Notes on a Designed Minibinder for an Archaeal HTH ArsR-Type Domain

The most distinctive residue of this target site is a tyrosine, the only aromatic side chain there, standing where a nonpolar stretch of helix gives way to a run of basic residues. The target is an HTH arsR-type domain-containing protein from unclassified Theionarchaea. Proteins of this family are typically DNA-binding transcription regulators.

Target sequence: MKVENLPEPVKKRPTALLILMYLRKKKKGETITEIAEGINITEAAVSKSVELLNRHNLVEKTYGSGKKGRRTTVVKLKK

The tyrosine is Y22. Just before it come L17, L18, L20 and M21, and just after it R24, K25 and K26. A binder here has to satisfy greasy and positively charged surface side by side.

The binder is a 74-residue minibinder, and its third and fourth helices supply most of the positions discussed below.

Starting binder sequence: MKLLSEEEVKKMSKKELKAYMKELVEYMKNNGFDDKIFQYIVRLLSIYYKKFGPDPDFIEELYDKLEKIYDRSQ

The two are predicted to dock like this:
């Protein structure tokens, strides 16, 4: 997706743009932790930007079982 | 292609790091999309952001170039 077609709040947040670029090569979803490690940003910053991206329908969040029975948020680009 | 260590990259000036990332993008434009180089550029952008702060215009430019190269590879 071209940057000029992205919502203004997304364009102004470099972490959101980095997440979009990172996810373009991932064929399956990535957890918040995996994204944070992949782009070397805190999980908190990633989670905040993923929420922004989700509100603008640029990513989708799914939930699966993680270790210790916790739900794990998995993020991938919305097609 | 020879990729510098992250320690070497962290010593670069803002101008040098921008030029290096553009060089890597140009390499992929001429030689085809390379997953290893792409992920390395993403990490370089993270280093850039932490060291020099947000640079939306540069990140926009780089994002657009990388998207075009990726789309051609599909």
């Amino acid at each position: 997706m071209k940057v000029e077609n992205l919502p203004e709040p997304v364009k102004k947040r470099p972490t959101a743009l980095l997440i979009l670029m990172y996810l373009r090569k991932k064929k399956k979803g990535e957890t918040i932790t995996e994204i944070a490690e992949g782009i070397n940003i805190t999980e908190a910053a990633v989670s905040k930007s993923v929420e922004l991206l989700n509100r603008h329908n640029l990513v989708e969040k799914t939930y699966g079982s993680g270790k210790k029975g916790r739900r794990t948020t998995v993020v991938k680009l919305k097609k | 292609m020879k990729l510098l260590s992250e320690e070497e990259v962290k010593k670069m000036s803002k101008k040098e790091l921008k030029a290096y990332m553009k060089e890597l993008v140009e390499y992929m434009k001429n030689n085809g999309f390379d997953d290893k180089i792409f992920q390395y550029i993403v990490r370089l952008l993270s280093i850039y952001y932490k060291k020099f702060g947000p640079d939306p215009d540069f990140i926009e430019e780089l994002y657009d170039k990388l998207e075009k190269i990726y789309d051609r590879s599909q």

Both the structures and the verdicts on binding came from computation; nothing was measured. The starting binder could not be placed reliably on the target, so its contacts cannot be described. It was the first incumbent, the design against which each new variant was compared.

Trial 1 used two mutations in helix 3. When F38->V/K50->S was put into the binder, predicted affinity for the target fell. The first mutation replaced an aromatic ring with a small branched side chain, and the second removed a positive charge. Neither model gave a dependable view of the contacts, so the loss cannot be assigned to either position. The incumbent stayed.

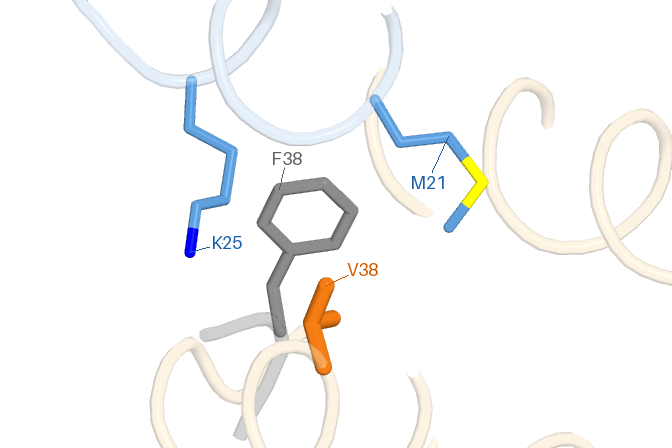
Close-up of F38->V, with the old side chain gray, the new one orange and the target's M21 and K25 blue. In every panel, a dashed line is a polar contact in that particular model; the discussion ignores those that don't recur across predictions.

Trial 2 returned to F38 and added two positions in helix 4. Given F38->L/E60->K/Y63->L, the variant was expected to fall short of the incumbent in binding the target. Two aromatic rings became leucines, and an acid became a base. The reversed charge may have been unwelcome beside so lysine-rich a target, but the pose was too uncertain to test that idea. The incumbent stayed.

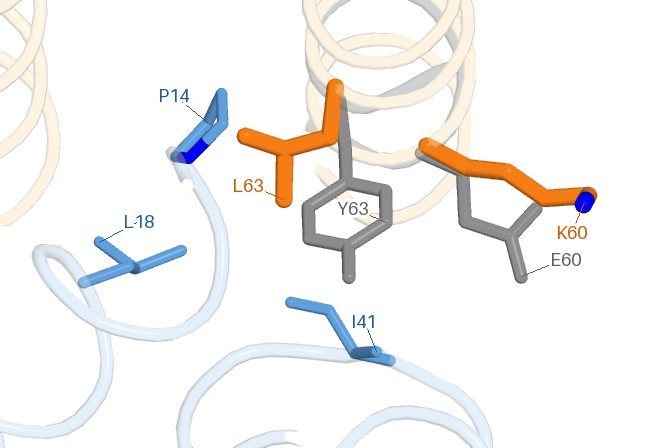
Close-up of Y63->L and E60->K near the target's P14, L18 and I41, with the old binder laid onto the new pose.

Trial 3 stayed within helix 3. Predicted binding to the target under Q39->I/R43->E/L45->Y was impaired. The set exchanged a polar side chain for a nonpolar one, a positive charge for a negative one, and a leucine for a bulkier aromatic. With three changes and no trustworthy contacts, no single cause could be named. The incumbent stayed.

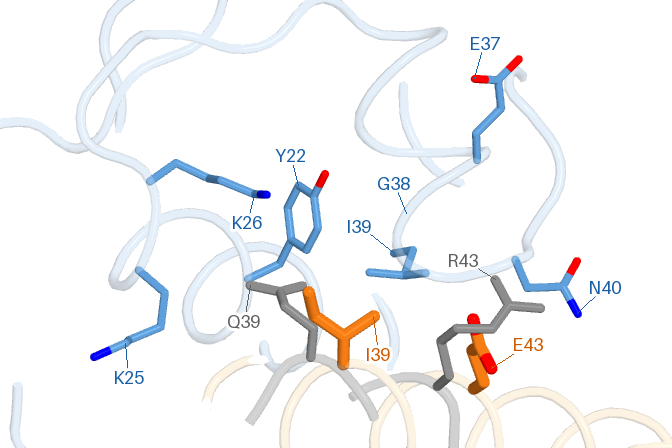
Close-up of Q39->I and R43->E, with the target's Y22, K25, K26, E37, G38, I39 and N40.

Trial 4 tested one of those mutations alone. R43->E left the binder a weaker one by prediction. An acid might have been thought to suit a basic target, so overall charge is a poor guide at this position. The model did not show what R43 or E43 touched, and the reason remained open. The incumbent stayed.

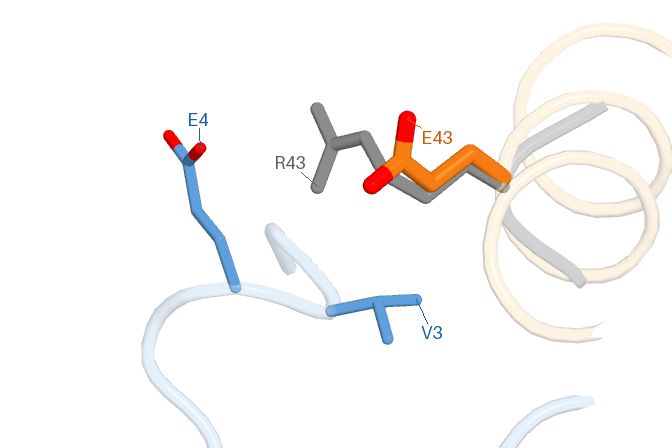
Close-up of R43->E near the target's V3 and E4, with the old binder laid onto the new pose.

Trial 5 moved two residues along the same helix. It was L45->E that was evaluated, and the resulting binder was predicted to be a looser binder of the target than the incumbent. A nonpolar side chain had become a charged one. If L45 faced a greasy surface, burying that charge would be costly, though the contacts were again too uncertain to confirm it. The incumbent stayed.

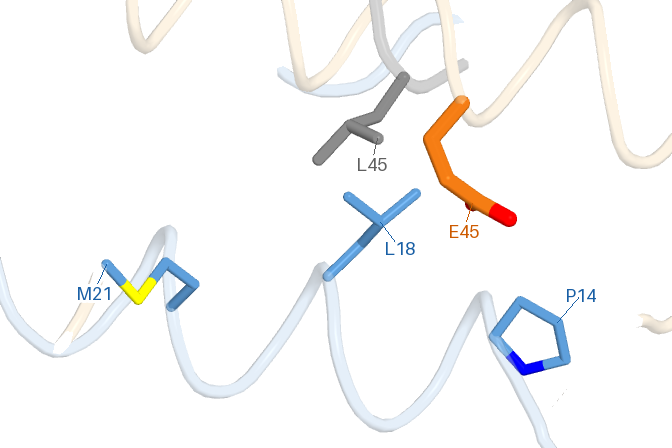
Close-up of L45->E, with the target's P14, L18 and M21.

Trial 6 returned to position 39, in helix 3. Modeling suggested that, upon Q39->M, the binder gained a great deal of affinity for the target. M39 now lay against the target's Y22 and K25. A likely reason is that a flexible, nonpolar side chain can rest on both the tyrosine ring and the carbon chain of the lysine. What Q39 had been doing was unknown, so the comparison is one-sided. The mutation was carried forward, and this variant became the incumbent.

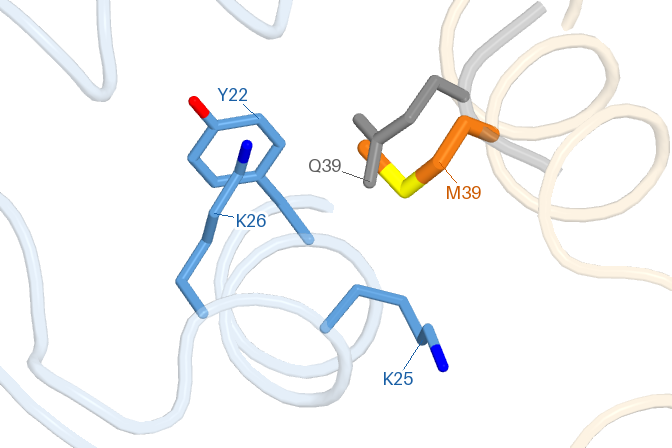
Close-up of Q39->M, with the target's Y22, K25 and K26.

Trial 7 paired a loop position with one in helix 4. When F33->W/E67->L was put into the binder, predicted affinity for the target fell sharply. In the incumbent, F33 packed on the target's K25, while E67 hydrogen-bonded to the backbone of M1, packed on M1 and formed a salt bridge with R24. The new contacts could not be resolved. Leucine cannot make the polar contacts of E67, which may have contributed, but the tryptophan came with it. The incumbent stayed.

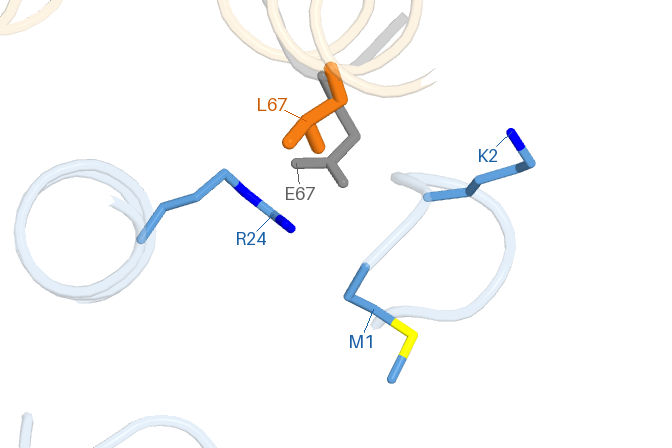
Close-up of E67->L near the target's M1, K2 and R24, with the variant laid onto the earlier design's pose.

Trial 8 examined the neighboring position in helix 4. Given L66->E, the variant was expected to fall far short of the incumbent in binding the target. L66 had only grazed the target's M21; E66 grazed M21 and R24. Elsewhere, F38 gained packing on R24, and V42 gained packing on M21 and I39. Those gains do not explain the drop. Placing a charge next to nonpolar M21 may have been the cost. The incumbent stayed.

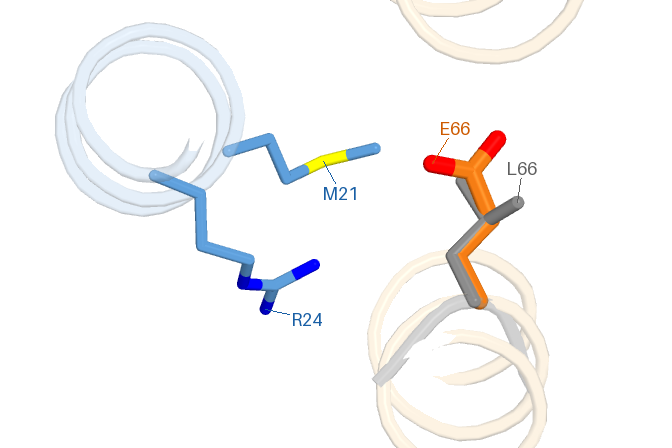
Close-up of L66->E, with the target's M21 and R24.

Trial 9 made three mutations in helix 4. Predicted binding to the target under P56->Q/L66->N/E67->D was impaired. P56 had packed on the target's K12; Q56 kept that and added a side-chain hydrogen bond to the backbone of K11. N66 packed on M21, and D67 kept both the hydrogen bond to M1 and the salt bridge with R24. E60 lost its packing on K11, but other contacts appeared, so the contacts do not account for the result. The incumbent stayed.

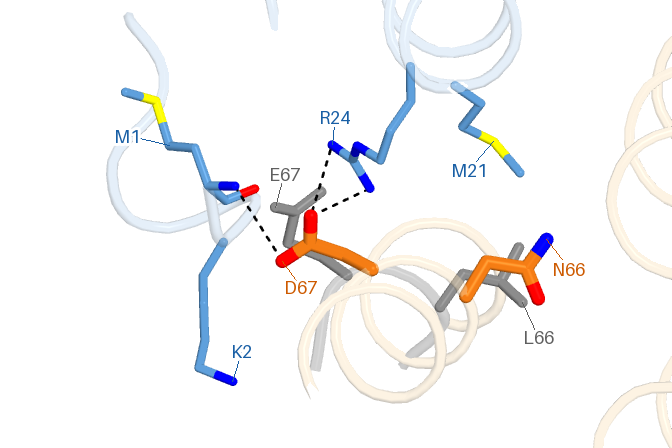
Close-up of E67->D and L66->N, with the target's M1, K2, M21 and R24.

Trial 10 came back to position 45, now with a clearer starting picture. L45->H left the binder a much weaker one by prediction. L45 had packed on the target's L18 and M21, a nonpolar pair. Histidine is more polar, which probably suited that pair less well, although its own contacts could not be placed. The incumbent stayed.

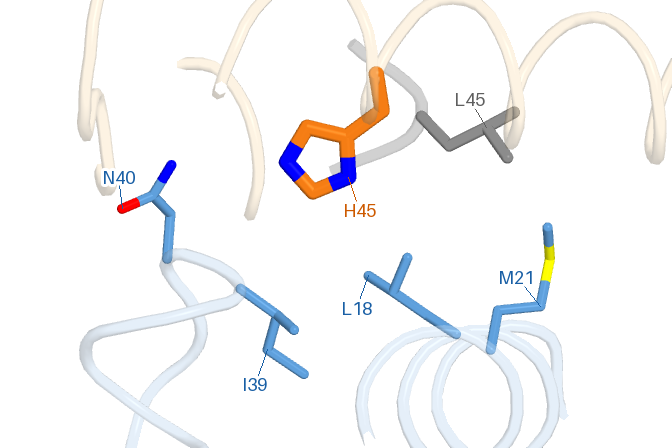
Close-up of L45->H, with the target's L18, M21, I39 and N40.

Trial 11 lengthened an acid in helix 4. It was D64->E that was evaluated, and the resulting binder was predicted to be a looser binder of the target than the incumbent. Both side chains packed on the target's V3, but E64 also came close to E4, and Y63 lost its packing on L20. Repulsion between the two negative charges is a reasonable explanation. The incumbent stayed.

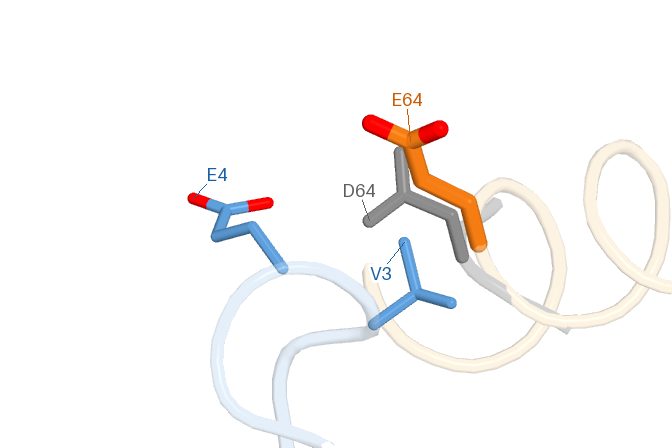
Close-up of D64->E, with the target's V3 and E4.

Trial 12 joined a position in helix 3 to one in helix 4. Modeling suggested that, upon S46->G/I59->F, the binder gained a great deal of affinity for the target. S46 had hydrogen-bonded to the backbone of the target's I39 and N40; G46 gave that up and only skimmed the surface. I59 had packed on P14 and L17, whereas F59 kept P14 alone. Y49 gained packing on T15, while F33 and K50 lost contacts. An aromatic ring often pairs well with proline, which may have helped, but the two mutations were not separated. Both were carried forward in the new incumbent.

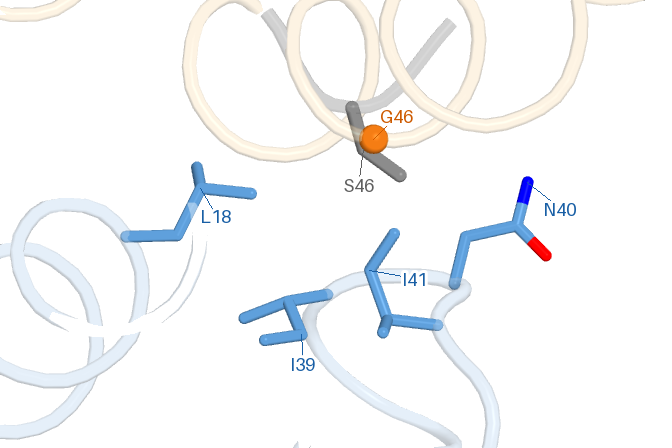
Close-up of S46->G, with the target's L18, I39, N40 and I41.

Trial 13 spread three mutations across helix 3, a loop and helix 4. When L45->A/D55->S/E67->Q was put into the binder, predicted affinity for the target held about level. A45 kept only a light touch on the target's L18, losing M21. Residue 55 touched P14 lightly before and after. Q67 replaced the salt bridge with a hydrogen bond to R24. F33, L66 and Y70 picked up packing elsewhere, which may have offset the losses. The incumbent stayed.

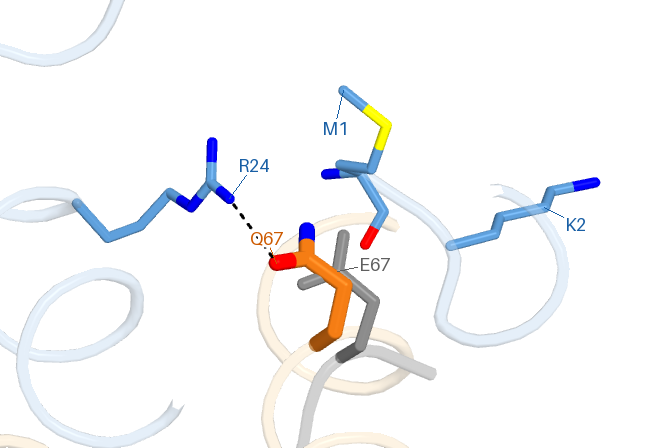
Close-up of E67->Q, with the target's M1, K2 and R24.

Trial 14 changed two positions in helix 3 and one in helix 4. Given F38->Y/V42->I/E67->R, the variant was expected to surpass the incumbent in binding the target. Y38 kept the packing of F38 on the target's M21 and K25 and added hydrogen bonds to the M21 backbone and to R24. I42 reached M21 and I39 as well as L18 and Y22. R67 lost the salt bridge with R24 but packed on M1 and K2. The added hydroxyl and the larger nonpolar side chain plausibly helped, though their shares are unknown. All three were carried forward in the new incumbent.

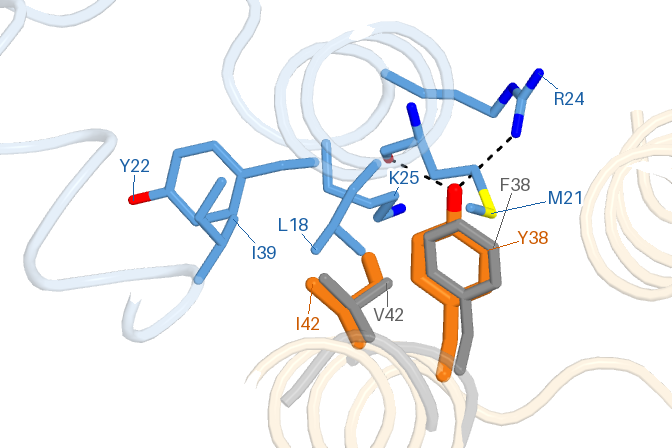
Close-up of V42->I and F38->Y, with the target's L18, M21, Y22, R24, K25 and I39.

Trial 15 revisited position 39. Predicted binding to the target under M39->S was preserved, at about the same level. The packing of M39 on the target's Y22 and K25 gave way to a hydrogen bond from S39 to K25. I42 lost Y22, while D35 gained packing on K25. A small polar side chain could apparently serve here once the surrounding interface was in place. The incumbent stayed.

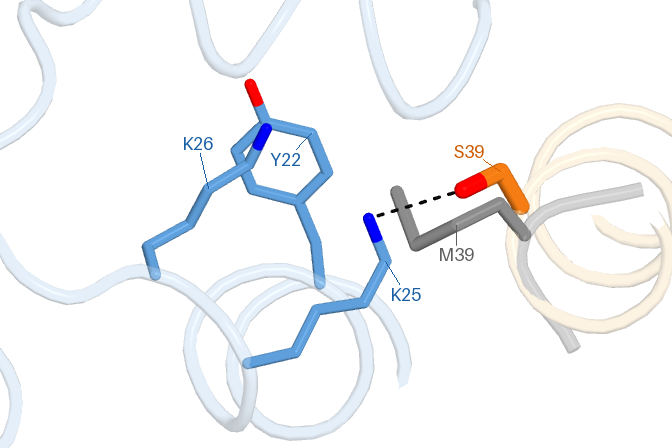
Close-up of M39->S, with the target's Y22, K25 and K26.

Trial 16 changed both ends of helix 4. P56->V/D71->E left the binder about equally good by prediction. V56 packed on the target's K12 and P14 just as P56 had, and E71 merely brushed M1. D57 lost its salt bridge with K12, yet D64 gained a hydrogen bond to the V3 backbone. Keeping a nonpolar side chain at 56 probably preserved the local fit. The incumbent stayed.

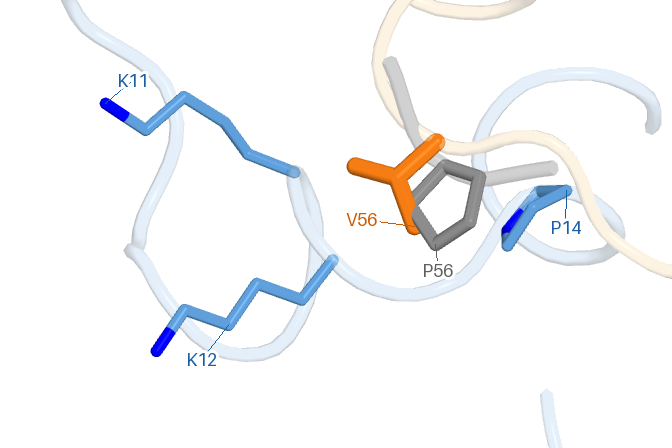
Close-up of P56->V, with the target's K11, K12 and P14.

Trial 17 removed two hydroxyl groups. It was Y38->F/Y63->F that was evaluated, and the resulting binder was predicted to be a much looser binder of the target than the incumbent. F38 lost both hydrogen bonds and its packing on the target's M21, keeping only K25. F63 kept its nonpolar neighbors but lost the hydrogen bond to the M1 backbone. The missing hydroxyls are the likely reason, but the pair does not show which mattered more. The incumbent stayed.

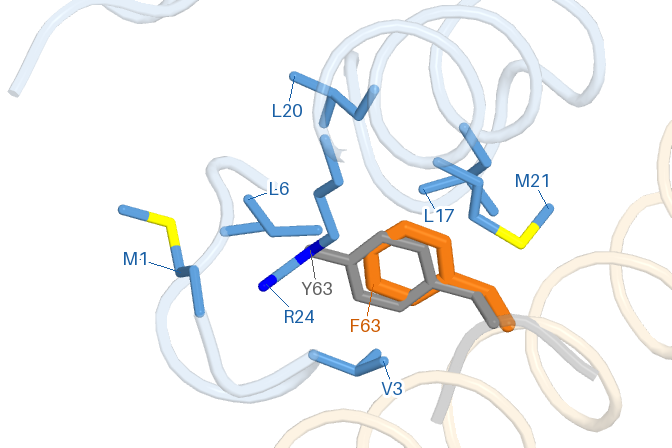
Close-up of Y63->F, with the target's M1, V3, L6, L17, L20, M21 and R24.

The best design overall was therefore the variant from trial 14, carrying Q39->M, S46->G, I59->F, F38->Y, V42->I and E67->R. It was predicted to bind far better than the starting binder.

Final binder sequence: MKLLSEEEVKKMSKKELKAYMKELVEYMKNNGFDDKIYMYIIRLLGIYYKKFGPDPDFFEELYDKLRKIYDRSQ

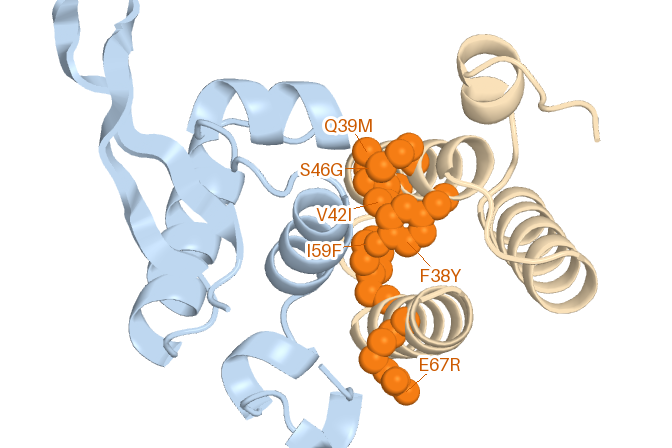
The whole final complex, with the target pale blue, the binder pale orange and the side chains that differ from the start shown as orange spheres.

What does this target want from a binder? The predictions favor tyrosine at 38 and 63, where a ring can pack and a hydroxyl can hydrogen-bond, although every test of these positions involved other mutations. Position 45 should stay nonpolar: glutamate and histidine each hurt on their own, while alanine was tolerated in company. Isoleucine at 42 suits the greasy patch around L18, M21, Y22 and I39, but was never tested alone. Methionine at 39 helped greatly at first, yet serine later did about as well.

Around the target's P14, phenylalanine at 59 looks favorable, with the caution that it arrived together with glycine at 46. Proline or valine fits at 56. In helix 4, leucine at 66 is safer than glutamate, and aspartate at 64 is preferred to glutamate, since the target's E4 is nearby. Arginine should be kept at 43, where in the final model it hydrogen-bonds to the backbone of E37 and G38. Position 67 is less settled: arginine came with a gain and glutamine with no loss, so a salt bridge to R24 does not seem essential.

Above all, the predictions advise against putting charge opposite the nonpolar patch, placing an acid closer to E4, or stripping the hydroxyls from both tyrosines at once.